# Side-chain swaps in a nanobody against prolactin-inducible protein

Target, human prolactin-inducible protein: QDNTRKIIIKNFDIPKSVRPNDEVTAVLAVQTELKECMVVKTYLISSIPLQGAFNYKYTACLCDDNPKTFYWDFYTNRTVQIAAVVDVIRELGICPDDAAVIPIKNNRFYTIEILKVE

Starting nanobody, numbered sequentially along its chain: QWQLVESGGGLVQAGGSLRLSCTASGFLLSRVLNGWYRQTAGNEREWVAFISASGNTRYADSVEGRFTISRDNAKNTVYLQMNSLKPEDTAVYYCAATPLDYERNEIVTYWGQGTPVTVSS

Co-folded model of the target and the binder:
Amino acid sequence: QDNTRKIIIKNFDIPKSVRPNDEVTAVLAVQTELKECMVVKTYLISSIPLQGAFNYKYTACLCDDNPKTFYWDFYTNRTVQIAAVVDVIRELGICPDDAAVIPIKNNRFYTIEILKVE
Amino acid sequence: QWQLVESGGGLVQAGGSLRLSCTASGFLLSRVLNGWYRQTAGNEREWVAFISASGNTRYADSVEGRFTISRDNAKNTVYLQMNSLKPEDTAVYYCAATPLDYERNEIVTYWGQGTPVTVSS
Repeated sequence: QDNTRKIIIKNFDIPKSVRPNDEVTAVLAVQTELKECMVVKTYLISSIPLQGAFNYKYTACLCDDNPKTFYWDFYTNRTVQIAAVVDVIRELGICPDDAAVIPIKNNRFYTIEILKVE
Repeated sequence: QWQLVESGGGLVQAGGSLRLSCTASGFLLSRVLNGWYRQTAGNEREWVAFISASGNTRYADSVEGRFTISRDNAKNTVYLQMNSLKPEDTAVYYCAATPLDYERNEIVTYWGQGTPVTVSS
């Protein structure tokens, strides 16, 4: 039994397919299962190198009453596998009063989708 | 220790159908990107179909409308239903499972041994 599963990835939306170099918006929605807040770092990883805004990493305070949505705009001319990653981290100054859980183990949650380029 | 075991390949006449199966042990297919690739002699493996953990599917243009990928999470098995087969579909078909490698922070693909499919005209 995995009693440390803290994050629900509600959805990771990317277009089913795009033309080469169309602008793509990837959308990640996350929710905590805990009644406490946590500091999360969210970012994307690709099967081939992508440049620019794709590589931006968010840091946010995620609480049980405040699900979060994160966005990346990018371009690619090749079909690519993309992982959306949520790391639960320890970082001060992010949650009010630093009232956030301290991650112990099983701190990484992810899902992988494929972006088809026609 | 993980394994991917394919089955269901064989010889079929053009216009026929085959169903490939791939059963995983050692990790859950439902938590990773699953796929089928194929390879002809002298060429690189090319992707054929993917199904994500959330159930989203994608197909290469050459097979869309003819092939269907699906997953049975209870059996930890992914399927490729291949209909309206053409001689051009002749290849070794490989099951693929794609997790995120924690240590390298990279997407990594694990492969089965492959199952040959021959489509005769």

All structures and outcomes here are computed predictions, and none has been tested by experiment.

## Step 1. S54G and T98I

S54G with T98I amounts to a predicted downgrade to binding. In the binder's CDR2, Gly54 gives up the serine's hydrogen bond to target Glu113. In CDR3, Ile98 presses more closely against target Gln81, which loses its hydrogen bond to binder Tyr37. The lost polar contacts may outweigh the added packing. The starting design remains the incumbent, the best so far.

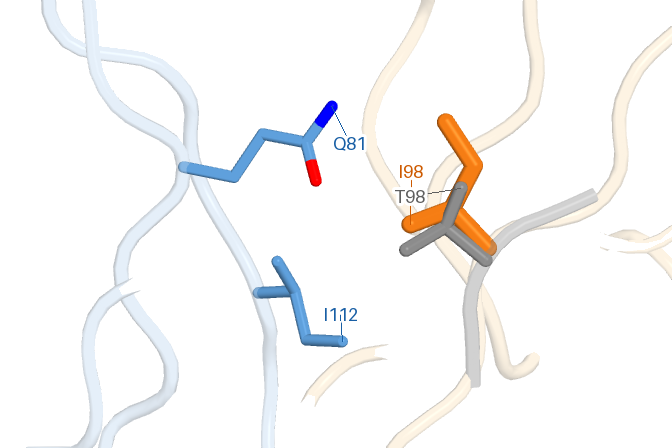
T98I beside target Gln81 and Ile112, with the old side chain gray, the new one orange and target residues blue. These views use one predicted model apiece and draw its polar contacts as dashes; a bond that most other predictions lack is treated as absent in the text.

## Step 2. R31N and S54R

For R31N with S54R, the prediction in a word is better. Binder Arg54 trades the bond to target Glu113 for hydrogen bonds to the backbone of target Ile9 and Lys10, and lies against Thr111. Binder position 31, in CDR1, only grazes target Tyr110 either way. Arginine's reach offers a plausible explanation, although removing Arg31 may also matter. Both swaps carry forward.

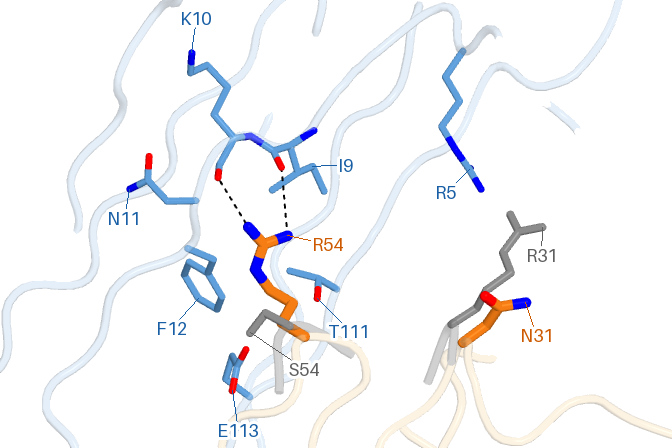
S54R and R31N, with target Ile9, Lys10, Thr111 and Glu113.

## Step 3. S52M and R58Q

Upon S52M and R58Q, the complex is predicted to form far less readily. Binder Met52 replaces a hydrogen bond to target Glu113 with nonpolar contact against Glu113 and Ile114. Binder Gln58 bonds to the target's Ile114 backbone but loses arginine's backbone bond to Lys16 and its packing against both residues. Crowding a carboxylate while removing its partner is probably costly, though neither CDR2 swap is isolated. The incumbent stays.

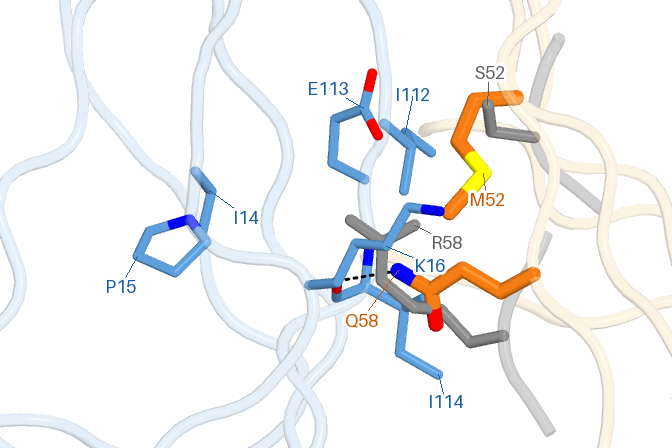
R58Q and S52M, with target Lys16, Glu113 and Ile114.

## Step 4. N31D, R54G, T98I and P99G

Together, N31D, R54G, T98I and P99G count as neutral for predicted binding. Binder Gly54 loses the arginine's contacts, while Ile98 meets target Gln81 and binder Ile107 reaches target Ser47. Binder positions 31 and 99 remain peripheral. Either the other swaps compensate, or the Arg54 contacts contribute less than their appearance suggests. The incumbent is retained.

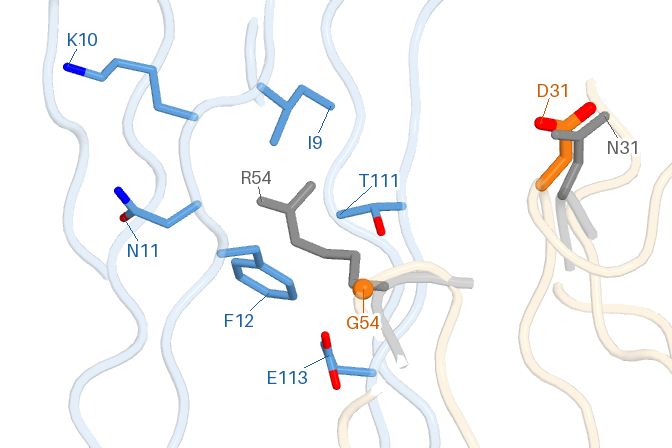
R54G and N31D, with target Ile9, Lys10 and Thr111.

## Step 5. N56R and T57D

The predicted effect of N56R with T57D is, in a word, neutral. In CDR2, Arg56 forms salt bridges with target Asp13 and Glu113 and hydrogen bonds to Asn11 and the Phe12 backbone. Binder Asp57 makes no lasting contact, and binder Arg58 loses its bond to target Lys16. The cost of stripping water from charged groups may offset the new pairings. Neither swap is kept.

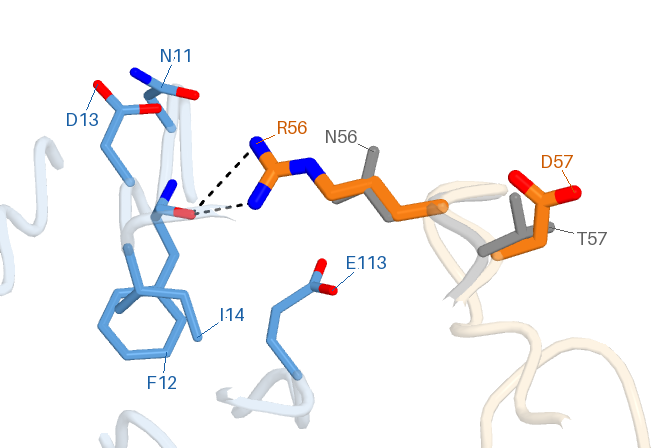
N56R and T57D, with target Asn11, Phe12, Asp13 and Glu113.

## Step 6. Y102F and I107L

With Y102F and I107L in CDR3, the modelled complex forms about as readily. Binder Phe102 preserves the packing and backbone bond with target Arg108, suggesting that the tyrosine hydroxyl is dispensable. Binder Leu107 leaves target Ile45, Ile82 and Ala83 for Ser47 and Ile112, apparently a fair exchange between similar hydrophobic side chains. The incumbent stands.

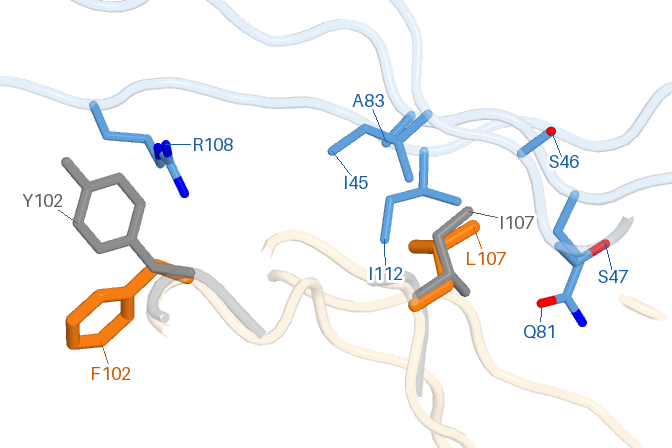
I107L and Y102F, with target Ile45, Ser47, Ala83, Arg108 and Ile112.

## Step 7. R54F and P99V

R54F with P99V represents a predicted upgrade to binding. Binder Phe54 gives up the backbone hydrogen bonds and rests against target Ile9, Lys10, Asn11 and Thr111. Binder Val99, like the proline, only skims target Tyr110 and Ile112. The ring may cover these strands without the cost of burying a charge, while valine may alter how CDR3 settles. Both swaps enter the incumbent.

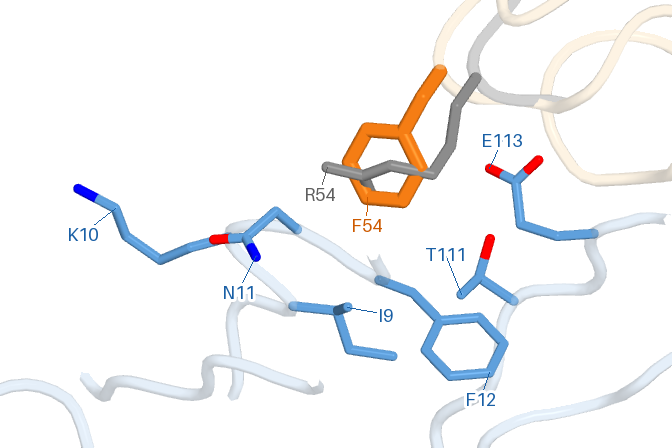
R54F, with target Ile9, Lys10, Asn11 and Thr111.

## Step 8. F54N and V108T

For F54N with V108T, the one-word prediction is worse. Binder Asn54 merely brushes target Thr111 and Glu113, abandoning most of the surface that the ring covers. Binder position 108 has no persistent target contact in either form, so lost packing at 54 is the likelier cause. Both swaps are dropped.

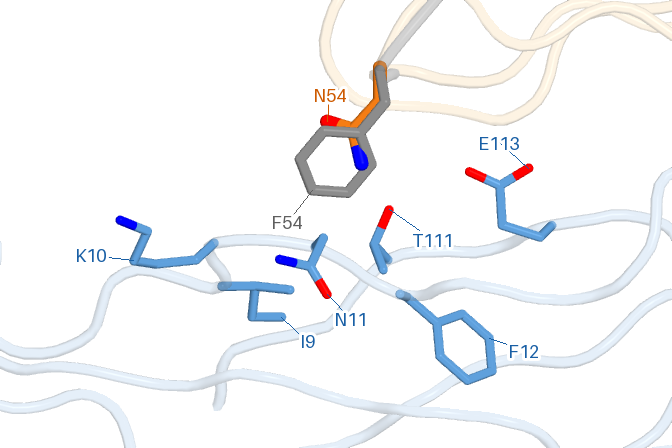
F54N, with target Ile9, Asn11, Thr111 and Glu113.

## Step 9. L33F, N56L, Y59E and I107Q

After L33F, N56L, Y59E and I107Q, the complex is expected to form much less readily. The binder cannot be placed reliably, so its new contacts are unknown. In the incumbent, binder Leu33 touches target Gln81 and Ile112, binder Asn56 bonds to target Glu113, and binder Ile107 covers the target's Ile45 and Ala83. Changing size or polarity across these sites plausibly spoils the fit, but no single swap can be blamed. None is kept.

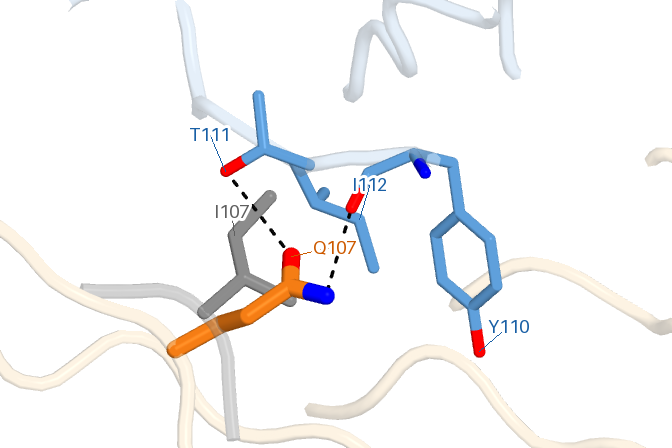
I107Q, with the earlier binder overlaid on the new pose and target Tyr110, Thr111 and Ile112.

## Step 10. F54R and N56R

F54R with N56R is a downgrade to modelled binding. Binder Arg54 exchanges most of the ring's packing for backbone bonds to target Ile9 and Lys10. Binder Arg56 engages target Asn11, Phe12 and Asp13 but leaves Glu113. Since the same arginines coexist without penalty in step 5, the loss may reflect the missing ring or the missing Glu113 contact. The incumbent is unchanged.

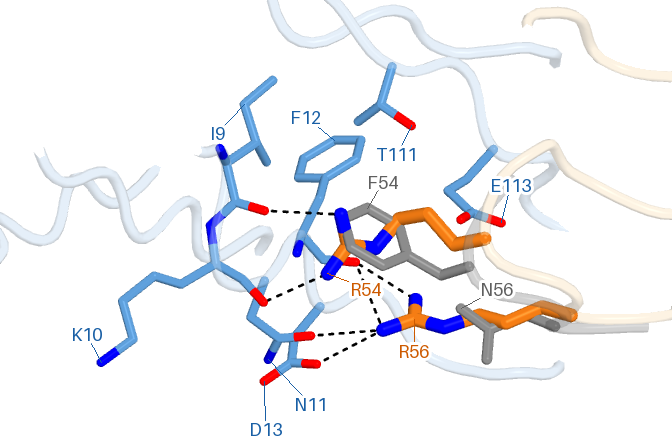
F54R and N56R, with target Ile9, Lys10, Asp13 and Glu113.

## Step 11. F54R and T98I

Summed up in a word, the prediction for F54R with T98I is neutral. Binder Arg54 again bonds to the target backbone and now lies along both Asn11 and Thr111, while binder Ile98 leans on target Gln81. With binder Asn56 retained, these contacts may make up for the ring. The incumbent stays.

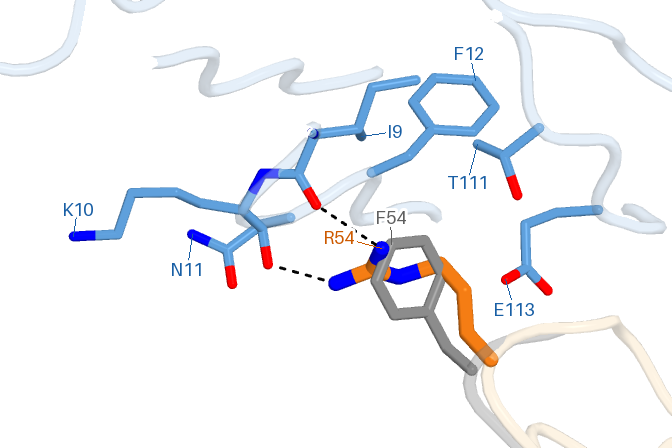
F54R, with target Ile9, Lys10, Asn11 and Thr111.

## Step 12. F54S and L100I

Upon F54S and L100I, the computed complex forms less readily. Binder Ser54 recovers its hydrogen bond to target Glu113 but cannot cover the ring's footprint. In CDR3, Ile100 keeps target Ile45 and Tyr110 while shifting from Val85 to Ala83, and binder Asn105 leaves target Ile45. Poorer packing at either site could be responsible. Neither swap advances.

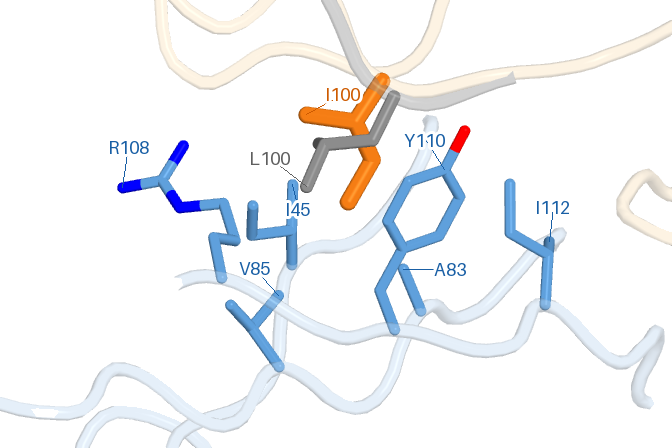
L100I, with target Ile45, Ala83, Val85 and Tyr110.

## Step 13. S52W and R58S

S52W with R58S amounts to a large predicted downgrade to binding. Binder Trp52 still hydrogen-bonds to target Glu113, but binder Ser58 no longer reaches target Lys16 or Ile114. Binder Leu33 and Tyr37 also lose target Gln81. As in step 3, a larger residue at 52 accompanies a shorter one at 58, and here the combination appears to displace the binder. The incumbent stands.

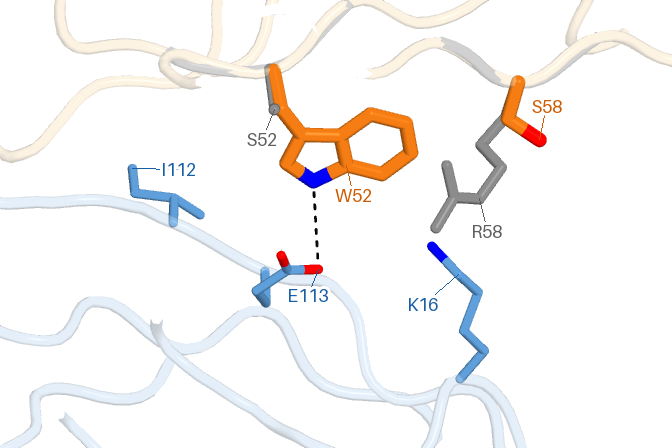
R58S and S52W, with the earlier binder overlaid on the new pose and target Lys16, Ile112 and Glu113.

## Step 14. F54S and V99P

For F54S with V99P, the prediction in brief is far worse. These swaps reverse step 7. Binder Ser54 scarcely reaches target Glu113, Pro99 stays peripheral, and binder Arg58 loses its bond to the target's Lys16 backbone. The result supports Phe54 and Val99 as a pair without separating their contributions, and both remain in the incumbent.

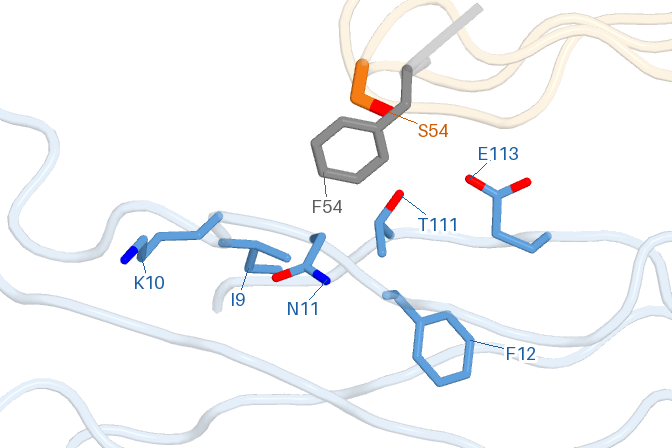
F54S, with target Ile9, Asn11, Thr111 and Glu113.

## Step 15. F54Q and Y59E

With F54Q and Y59E, the complex is predicted to form about as readily. Binder Gln54 sits against target Phe12 and hydrogen-bonds to its backbone and to Glu113, so a polar side chain with enough reach may substitute for the ring. Binder Glu59 keeps the bond to target Lys116, presumably because the binder's backbone supplies it. The incumbent is retained.

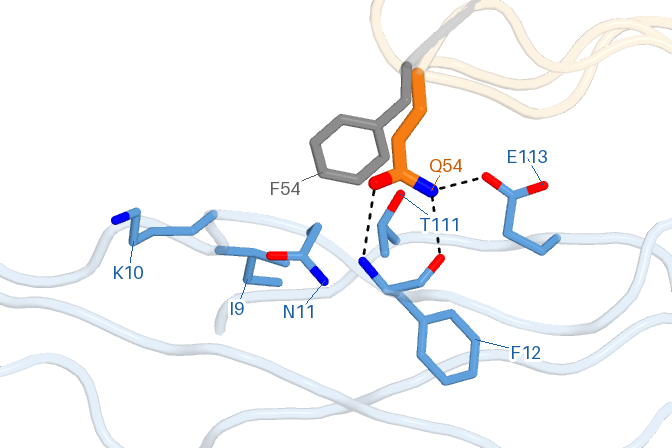
F54Q, with target Asn11, Phe12 and Glu113.

## Step 16. T57I, R58Y, T98V and Y102D

Together, T57I, R58Y, T98V and Y102D make a slight upgrade to predicted binding. Binder Tyr58 leaves target Lys16 but stays against Ile114 and adds a hydrogen bond to Glu113. Binder Val98 settles against target Gln81, binder Ile57 remains marginal, and binder Asp102 largely withdraws from target Arg108. The gains may narrowly exceed the losses, though no swap is isolated. All four carry forward.

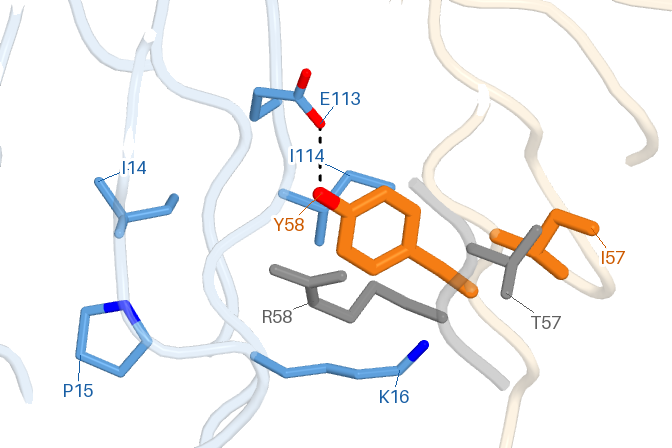
R58Y and T57I, with target Lys16, Glu113 and Ile114.

## Step 17. V99G and I107L

The computed effect of V99G with I107L is, in a word, neutral. Binder Gly99 remains at the fringe of target Tyr110 and Ile112. Binder Leu107 loses target Ile45, Ile82 and Ala83 but holds Ser46, Ser47, Gln81 and Ile112. As in step 6, this patch seems to accept either branched shape. Neither swap is adopted.

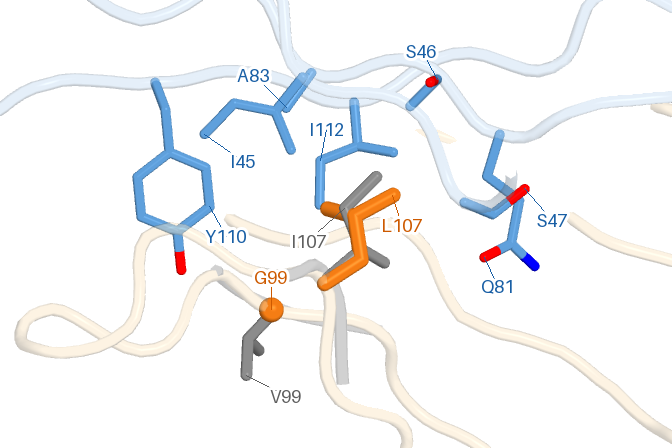
I107L and V99G, with target Ile45, Gln81, Ala83, Tyr110 and Ile112.

## Step 18. Y59Q and L100W

Upon Y59Q and L100W, the modelled complex forms less readily. Binder Gln59 preserves its backbone bond to target Lys116, and binder Trp100 adds target Ala83 to the leucine's contacts. Elsewhere, binder Leu33, Glu64 and Asn105 lose target Gln81, Lys116 and Ile45, respectively. The bulky indole may gain local contact at the expense of the wider fit. The incumbent stays.

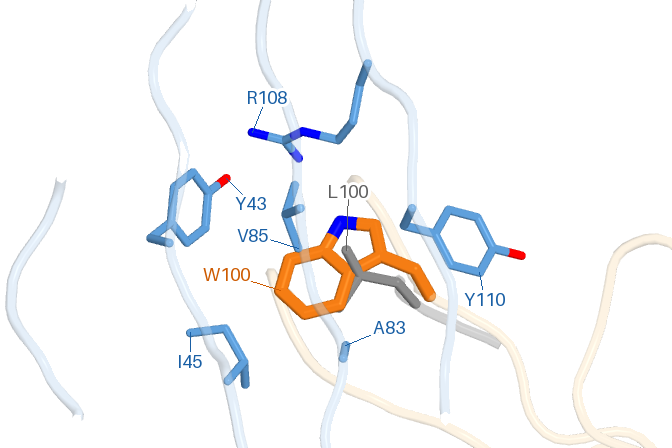
L100W, with target Ile45, Ala83, Val85 and Tyr110.

## The final design and what the target favors

The best design is the incumbent from step 16, predicted to bind far better than the start and with a confidently modelled interface. It carries R31N, S54F, T57I, R58Y, T98V, P99V and Y102D.

Final sequence: QWQLVESGGGLVQAGGSLRLSCTASGFLLSNVLNGWYRQTAGNEREWVAFISAFGNIYYADSVEGRFTISRDNAKNTVYLQMNSLKPEDTAVYYCAAVVLDDERNEIVTYWGQGTPVTVSS

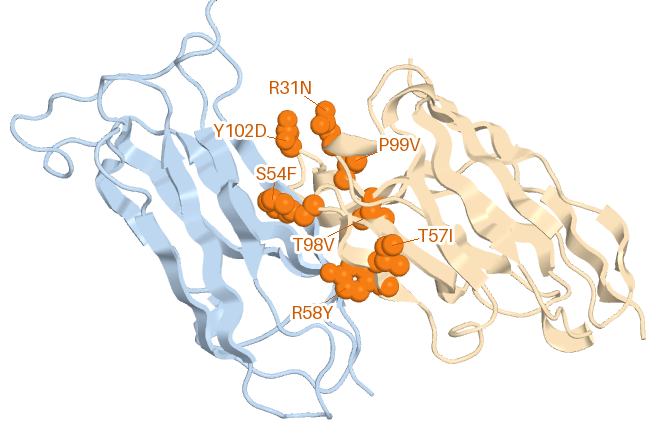
The whole final complex, with the target pale blue, the binder pale orange and side chains that differ from the start as orange spheres.

The predictions favor medium-sized hydrophobic side chains across the target's strands. Binder Leu100 covers target Ile45, Val85 and Tyr110, isoleucine or leucine at binder 107 covers the patch around target Ser46 and Gln81, and binder Leu33 and Phe50 meet target Ile114. Polar contacts complete the interface: binder Ser52, Asn56 and Tyr58 bond to target Glu113, binder Tyr37 to target Gln81, and binder Asn105 to target Arg108. Framework Asp61 and Glu64 pair with target Lys116.

At binder position 54, the predictions generally favor reach. Phenylalanine is retained, glutamine or arginine can match it in some combinations, and variants replacing it with serine or asparagine fall behind. Position 58 appears to suit arginine or tyrosine, which both lie against target Ile114, while positions 57 and 102 tolerate varied chemistry.

The changes to avoid, each seen only in combination, are added bulk at binder 52 with a shortened 58, isoleucine or tryptophan at 100, and simultaneous polarity reversals at 56 and 107. Extra salt bridges or a larger side chain do not necessarily improve predicted binding.